Scientist: This site mixes exposed nonpolar side chains, including a tryptophan, with acidic and basic ones. How can a binder cover the greasy parts without stranding charges away from water? The target is a LuxR C-terminal-related transcriptional regulator from Coriobacteriia, and the design is a 90-residue minibinder.

Target: MPVKSSATNHVPEAAEGPAPGAAPSVDDAAIDPEAHLADFAGRFSLTPRETEVLAAATADERPLKHVAADMGISLRVLQRHLTSLYQKTGTQSRVGLTKLFWE

Starting design: RRESAFWREFERIVFGEEARREAGMSKEEQDNIILRVLVLLLRARRSARRRSMRRLFGRAGRRFARVRNIEELKREGRRFRREYAEELAR

Here is the predicted structure of the unmutated complex.
């Protein structure tokens, strides 16, 4: 067994992992969009539907009526979800929501 | 050049014809232009491979998120233009 220090070959420096004194930054989470979205949804207790609306509303600059159509809901229903998102996140607009999602 | 697609679109949005017509522009129209910039910066940050570029896009995005109108957008745009060029030169 003298040299399974080849264990050394497989010893990932990640043995200490990112946890010791190095929390992942927001920019790191942005590289993995699904993880970032899930983390954000957890932070603000978003429902699955609110999370879907968040993702759609921050994906591009489509007019909101197009976003609603692509989701198979009316603009009124979309606006109700956005209002809930604004209340839960402390934001007041699609632009404000998008800013917070950037963090 | 490596950033031409991003920069071409950014320049078009911030300094292009639409933004030049700020007179009479509604708040909704101004907010839409601001939203387009934020989405563009988010996409650029997500696709950037260099940490310094991700940080540049992140800081710019947060500044643009505080922009309230087209004049502020253009001012931040000129600042970002310098920062972007400096980062590319490194």
């Amino acid at each position: 067994m003298p040299v399974k220090s080849s264990a050394t070959n497989h010893v990932p420096e990640a043995a200490e992992g990112p946890a010791p004194g190095a929390a992942p930054s927001v920019d790191d989470a942005a590289i993995d969009p699904e993880a970032h979205l899930a983390d954000f949804a957890g932070r603000f207790s978003l429902t699955p539907r609110e999370t879907e609306v968040l993702a759609a509303a921050t994906a591009d600059e489509r007019p909101l009526k197009h976003v609603a159509a692509d989701m198979g809901i009316s603009l009124r229903v979309l606006q109700r979800h956005l209002t809930s998102l604004y209340q839960k996140t402390g934001t007041q607009s699609r632009v404000g929501l998008t800013k917070l999602f950037w963090e | 050049r490596r950033e031409s697609a991003f920069w071409r679109e950014f320049e078009r949005i911030v300094f292009g014809e639409e933004a030049r017509r700020e007179a009479g522009m509604s708040k909704e129209e101004q907010d839409n232009i601001i939203l387009r910039v934020l989405v563009l910066l988010l996409r650029a940050r997500r696709s950037a491979r260099r940490r310094s570029m991700r940080r540049l896009f992140g800081r710019a995005g947060r500044r643009f998120a505080r922009v309230r109108n087209i004049e502020e957008l253009k001012r931040e745009g000129r600042r970002f233009r310098r920062e972007y060029a400096e980062e590319l030169a490194r």

Colleague: Most starting contacts come from the binder's second helix, which lies across the target's helices and a loop carrying D60 and E61. The structures are computed, and every binding outcome is inferred from them rather than measured.

Scientist: The first step is L38->M, in that second helix. What happens?

Colleague: It ranks worse. Binder L38 rests against target T98 and makes a backbone hydrogen bond to W102. With methionine, no reliable binding arrangement emerges, so there are no new contacts to compare. A flexible, unbranched chain may fill the space less well. The start remains our working design.

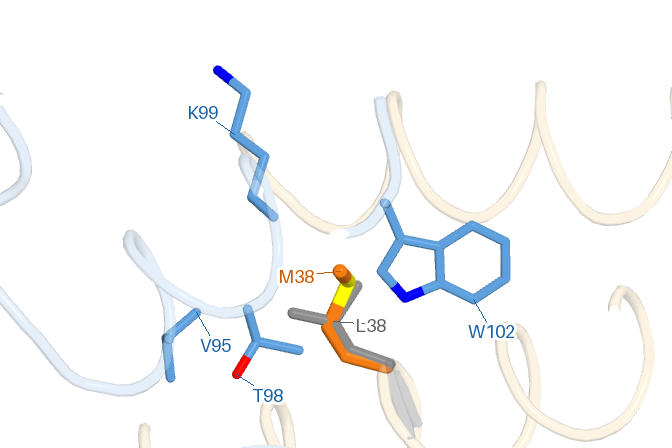
L38->M laid onto the earlier pose, with the old side chain gray, the new orange, and target V95, T98, K99 and W102 blue. These views use one predicted model apiece and draw its polar contacts as dashes; the discussion ignores those that don't recur across predictions.

Scientist: What about R54->L, in the binder's third helix?

Colleague: Computed binding is about unchanged. Arginine touches target I31, whereas leucine touches A30 in a shifted pose. Binder L35 also reaches target V95, and binder R62 forms a salt bridge with target D27. The rearrangement brings no net advantage, so R54 stays.

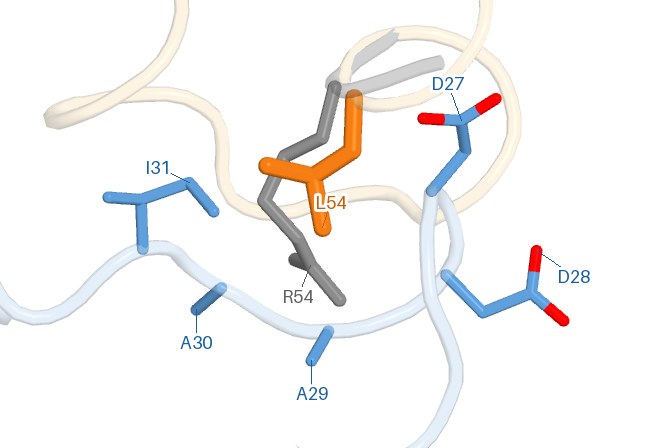
R54->L near target D27, A30 and I31, with the old binder laid onto the new pose.

Scientist: And the same swap in the second helix, R45->L?

Colleague: That is a large predicted gain. Both side chains sit against target A30 and W102, but leucine plausibly suits those nonpolar neighbours because it brings no charge to bury. The pose shifts, adding contacts from binder L35, L38 and L42 to target V95, W102 and F101, respectively, while binder R43 loses its hydrogen bond to the backbone of target A59. L45 joins the working design.

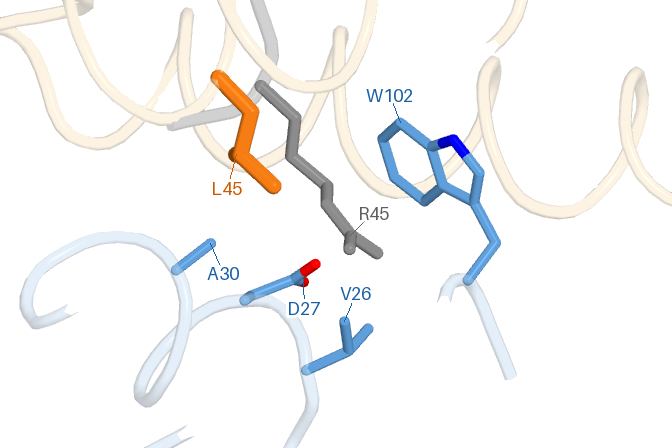
R45->L beside target V26, D27, A30 and W102.

Scientist: How does A65->V, in the third helix, compare with that?

Colleague: It ranks far worse. Alanine touches target K99, and valine reaches W102 as well, but binder L38 loses both its packing and its backbone hydrogen bond with W102. The extra bulk may disturb how the second helix meets the tryptophan. We keep alanine.

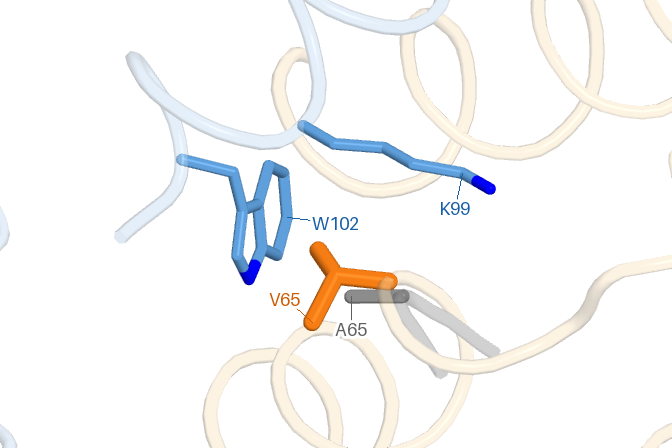
A65->V beside target K99 and W102.

Scientist: Back in the second helix, what does L41->H do?

Colleague: The ranking holds about level. Histidine lies against target W102 just as leucine does, which suggests that this spot tolerates a more polar ring. The working design retains leucine.

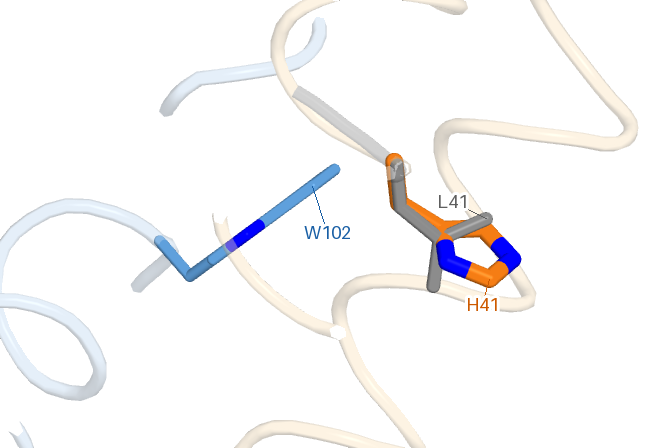
L41->H next to target W102, with the old binder laid onto the new pose.

Scientist: Suppose the swap is L38->Q.

Colleague: Computed binding goes down sharply. In the working design, L38 nestles against target T98, K99 and W102 and keeps its backbone hydrogen bond. The glutamine variant cannot be placed with confidence and is dropped. Its amide may be costly to bury where leucine fits.

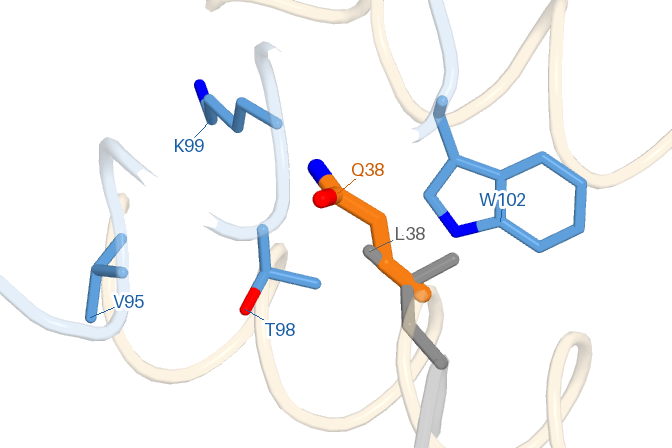
L38->Q among target V95, T98, K99 and W102.

Scientist: What comes of A65->P?

Colleague: A large predicted loss, so alanine stays. In place of its contact with target K99, there is no dependable pose to inspect. Proline lacks the backbone hydrogen that a helix uses for bonding and may distort this part of the binder.

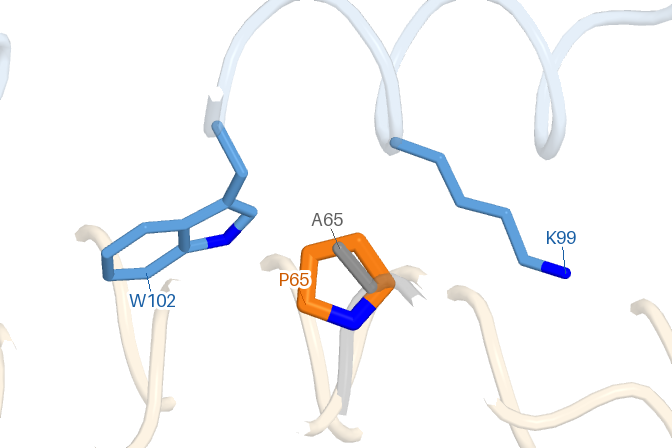
A65->P laid onto the earlier pose, near target K99 and W102.

Scientist: How does L45->F fare?

Colleague: It ranks far worse and is set aside. Phenylalanine keeps leucine's contacts with target A30 and W102 and adds P33, so the contacts alone don't explain the loss. Perhaps the rigid ring is too bulky to settle well.

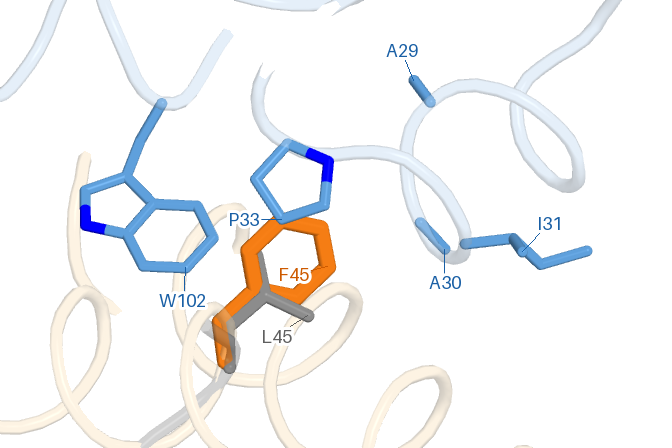
L45->F near target A30, P33 and W102, with the old binder laid onto the new pose.

Scientist: The next step is L35->A, earlier in the second helix.

Colleague: It is predicted to impair binding greatly. Leucine spans target E61, R94, V95 and T98, while alanine reaches only R94 and V95. Binder L40 picks up a contact with E61, but apparently cannot make up for the missing bulk. We keep leucine.

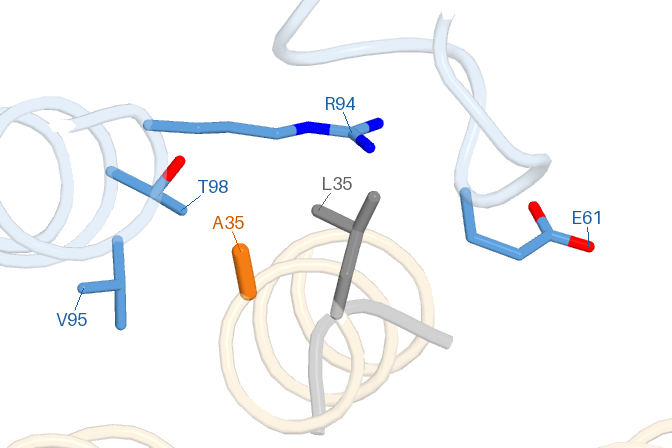
L35->A facing target E61, R94, V95 and T98.

Scientist: What does L38->M do now that the binder carries L45?

Colleague: It ranks far worse than the working design. Leucine's fit against target T98, K99 and W102 gives way to an uncertain placement. The change at position 45 does not rescue methionine, and L38 remains.

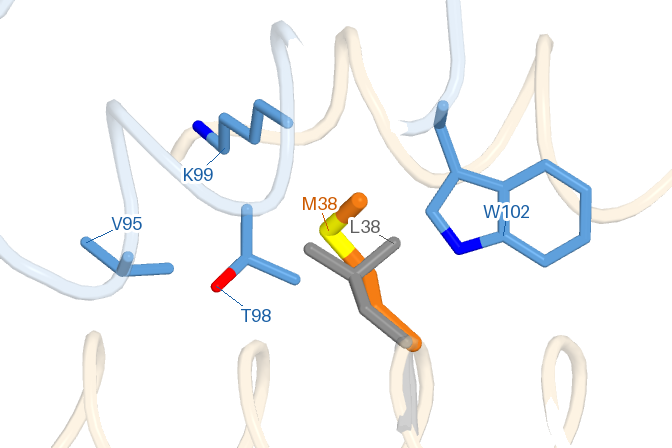
L38->M laid onto the earlier pose, among target V95, T98, K99 and W102.

Scientist: And L35->I?

Colleague: Computed binding goes down steeply, so the swap is discarded. Isoleucine is leucine's size, yet like alanine it retains target R94 and V95 and loses E61 and T98. Branching closer to the backbone probably limits its reach across this patch.

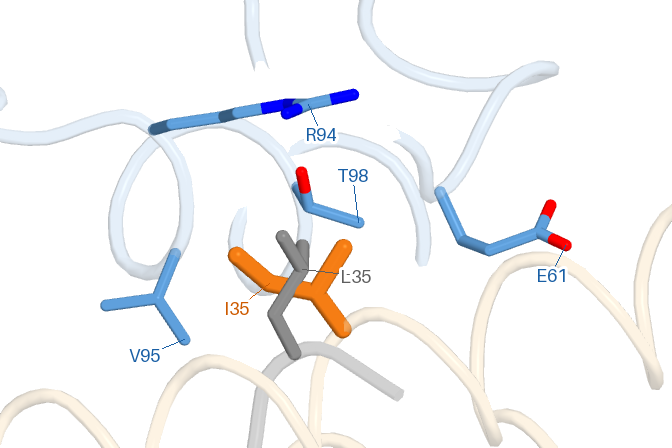
L35->I facing target E61, R94, V95 and T98.

Scientist: Where does L38->R land?

Colleague: It is a large predicted loss, and leucine stays. The complex has no trustworthy arrangement, so any explanation is tentative. Arginine would put a long, positive side chain into leucine's place against target T98 and W102, close to the positive K99.

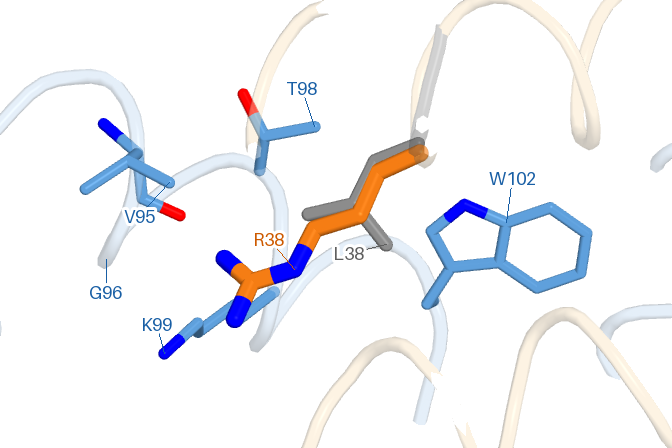
L38->R laid onto the earlier pose, near target V95, T98, K99 and W102.

Scientist: What is the effect of L45->A?

Colleague: It ranks far worse and is not kept. Leucine bridges target A30 and W102, whereas the alanine variant finds no convincing pose. A methyl group is probably too short. Taken with arginine and phenylalanine, this suggests a need for a medium-sized nonpolar side chain.

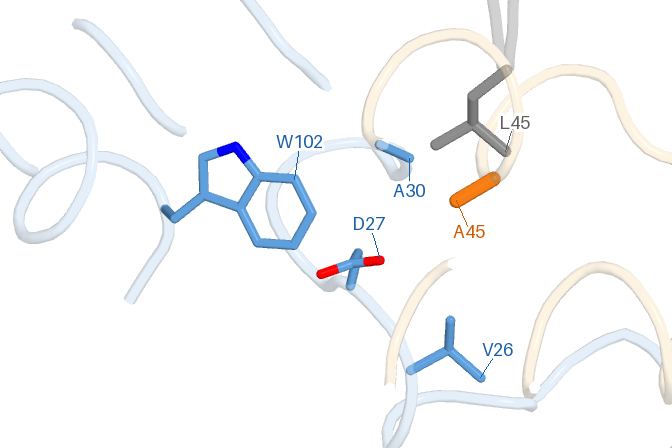
L45->A with target V26, D27, A30 and W102.

Scientist: How about reversing a charge in the second helix with R43->E?

Colleague: That is predicted to impair binding. Arginine only grazes target A59, and glutamate makes no lasting contact. Binder R46 also loses touch with target P33. Repulsion from the target's nearby acidic loop could contribute. R43 is retained.

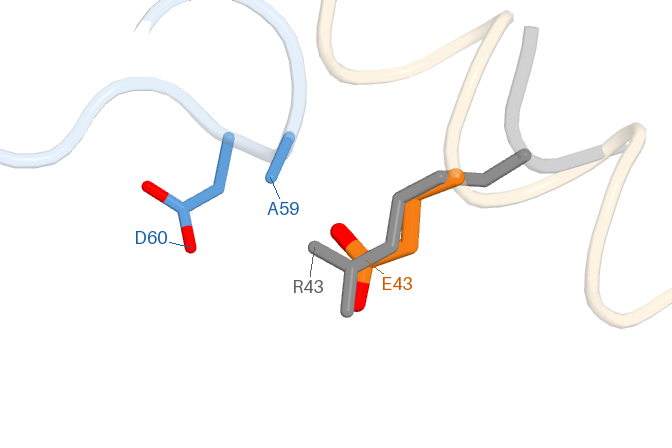
R43->E near target A59 and D60.

Scientist: What follows from V39->N, in the same helix?

Colleague: A large predicted loss, so valine stays. Valine leans on target D60. Asparagine touches T58, D60 and E61 and hydrogen bonds to the target backbone at A57 and D60. These richer contacts don't account for the result, though the new bonds may fail to repay the cost of stripping water from the amide.

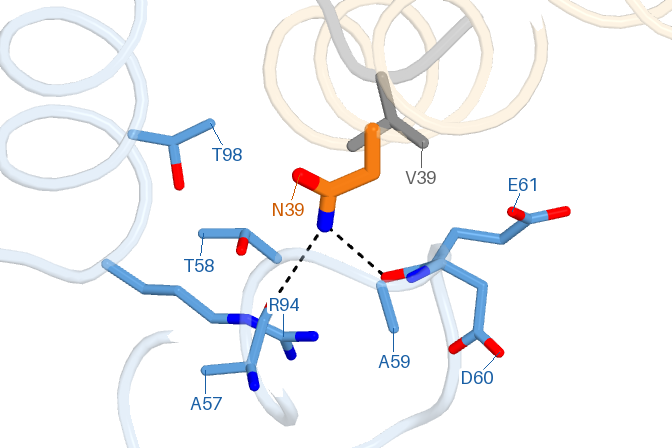
V39->N beside target A57, T58, D60 and E61.

Scientist: And L35->F?

Colleague: It is predicted to improve binding and enters the working design. Phenylalanine spans target E61, R94, V95 and T98, as leucine does, and binder R43 gains a contact with target D60. The ring may cover this patch more fully, including the hydrocarbon stretches of its charged side chains. That would fit the losses with alanine and isoleucine, which reach less of it.

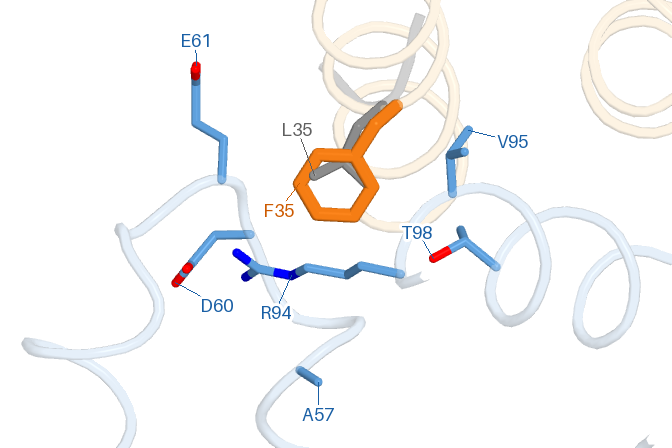
L35->F with target D60, E61, R94, V95 and T98.

Scientist: Which design comes out best overall?

Colleague: The one carrying L35->F/R45->L. It ranks far better than the start, and its interface is predicted with confidence.

Final design: RRESAFWREFERIVFGEEARREAGMSKEEQDNIIFRVLVLLLRALRSARRRSMRRLFGRAGRRFARVRNIEELKREGRRFRREYAEELAR

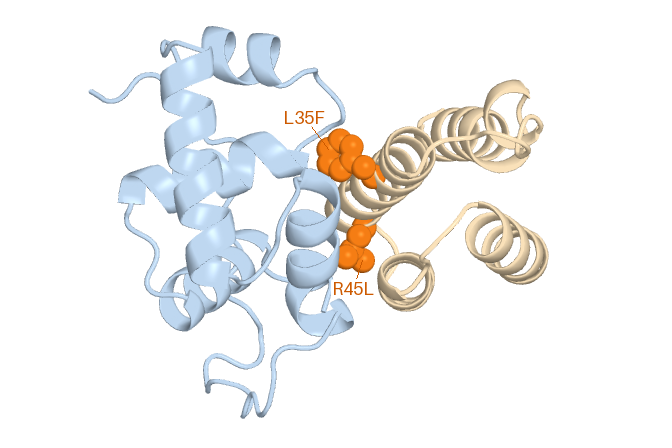
The whole final complex, with the target pale blue, the binder pale orange, and the side chains from L35->F/R45->L as orange spheres.

Scientist: So what does this target want from a binder?

Colleague: The predictions favor a helix with a closely fitted nonpolar face. Binder L38, L41, L42 and L45 gather around target W102. Leucine is the best of the residues tried at 38 and 45, while 41 also accepts histidine. Binder position 35 needs the reach to span target E61, R94, V95 and T98, with phenylalanine ahead of leucine. Beside the target's acidic loop, the predictions favor binder V39 over asparagine and R43 over glutamate. Binder R36 forms a salt bridge with target E61, though no swap tests its value.

On the binder, they argue against polar or long, flexible side chains at 38, against arginine or a much larger or smaller residue than leucine at 45, against alanine or isoleucine at 35, and against valine or proline in place of the small A65. Extra contacts and hydrogen bonds do not by themselves raise computed binding, which seems to depend on each side chain's shape and polarity suiting its place.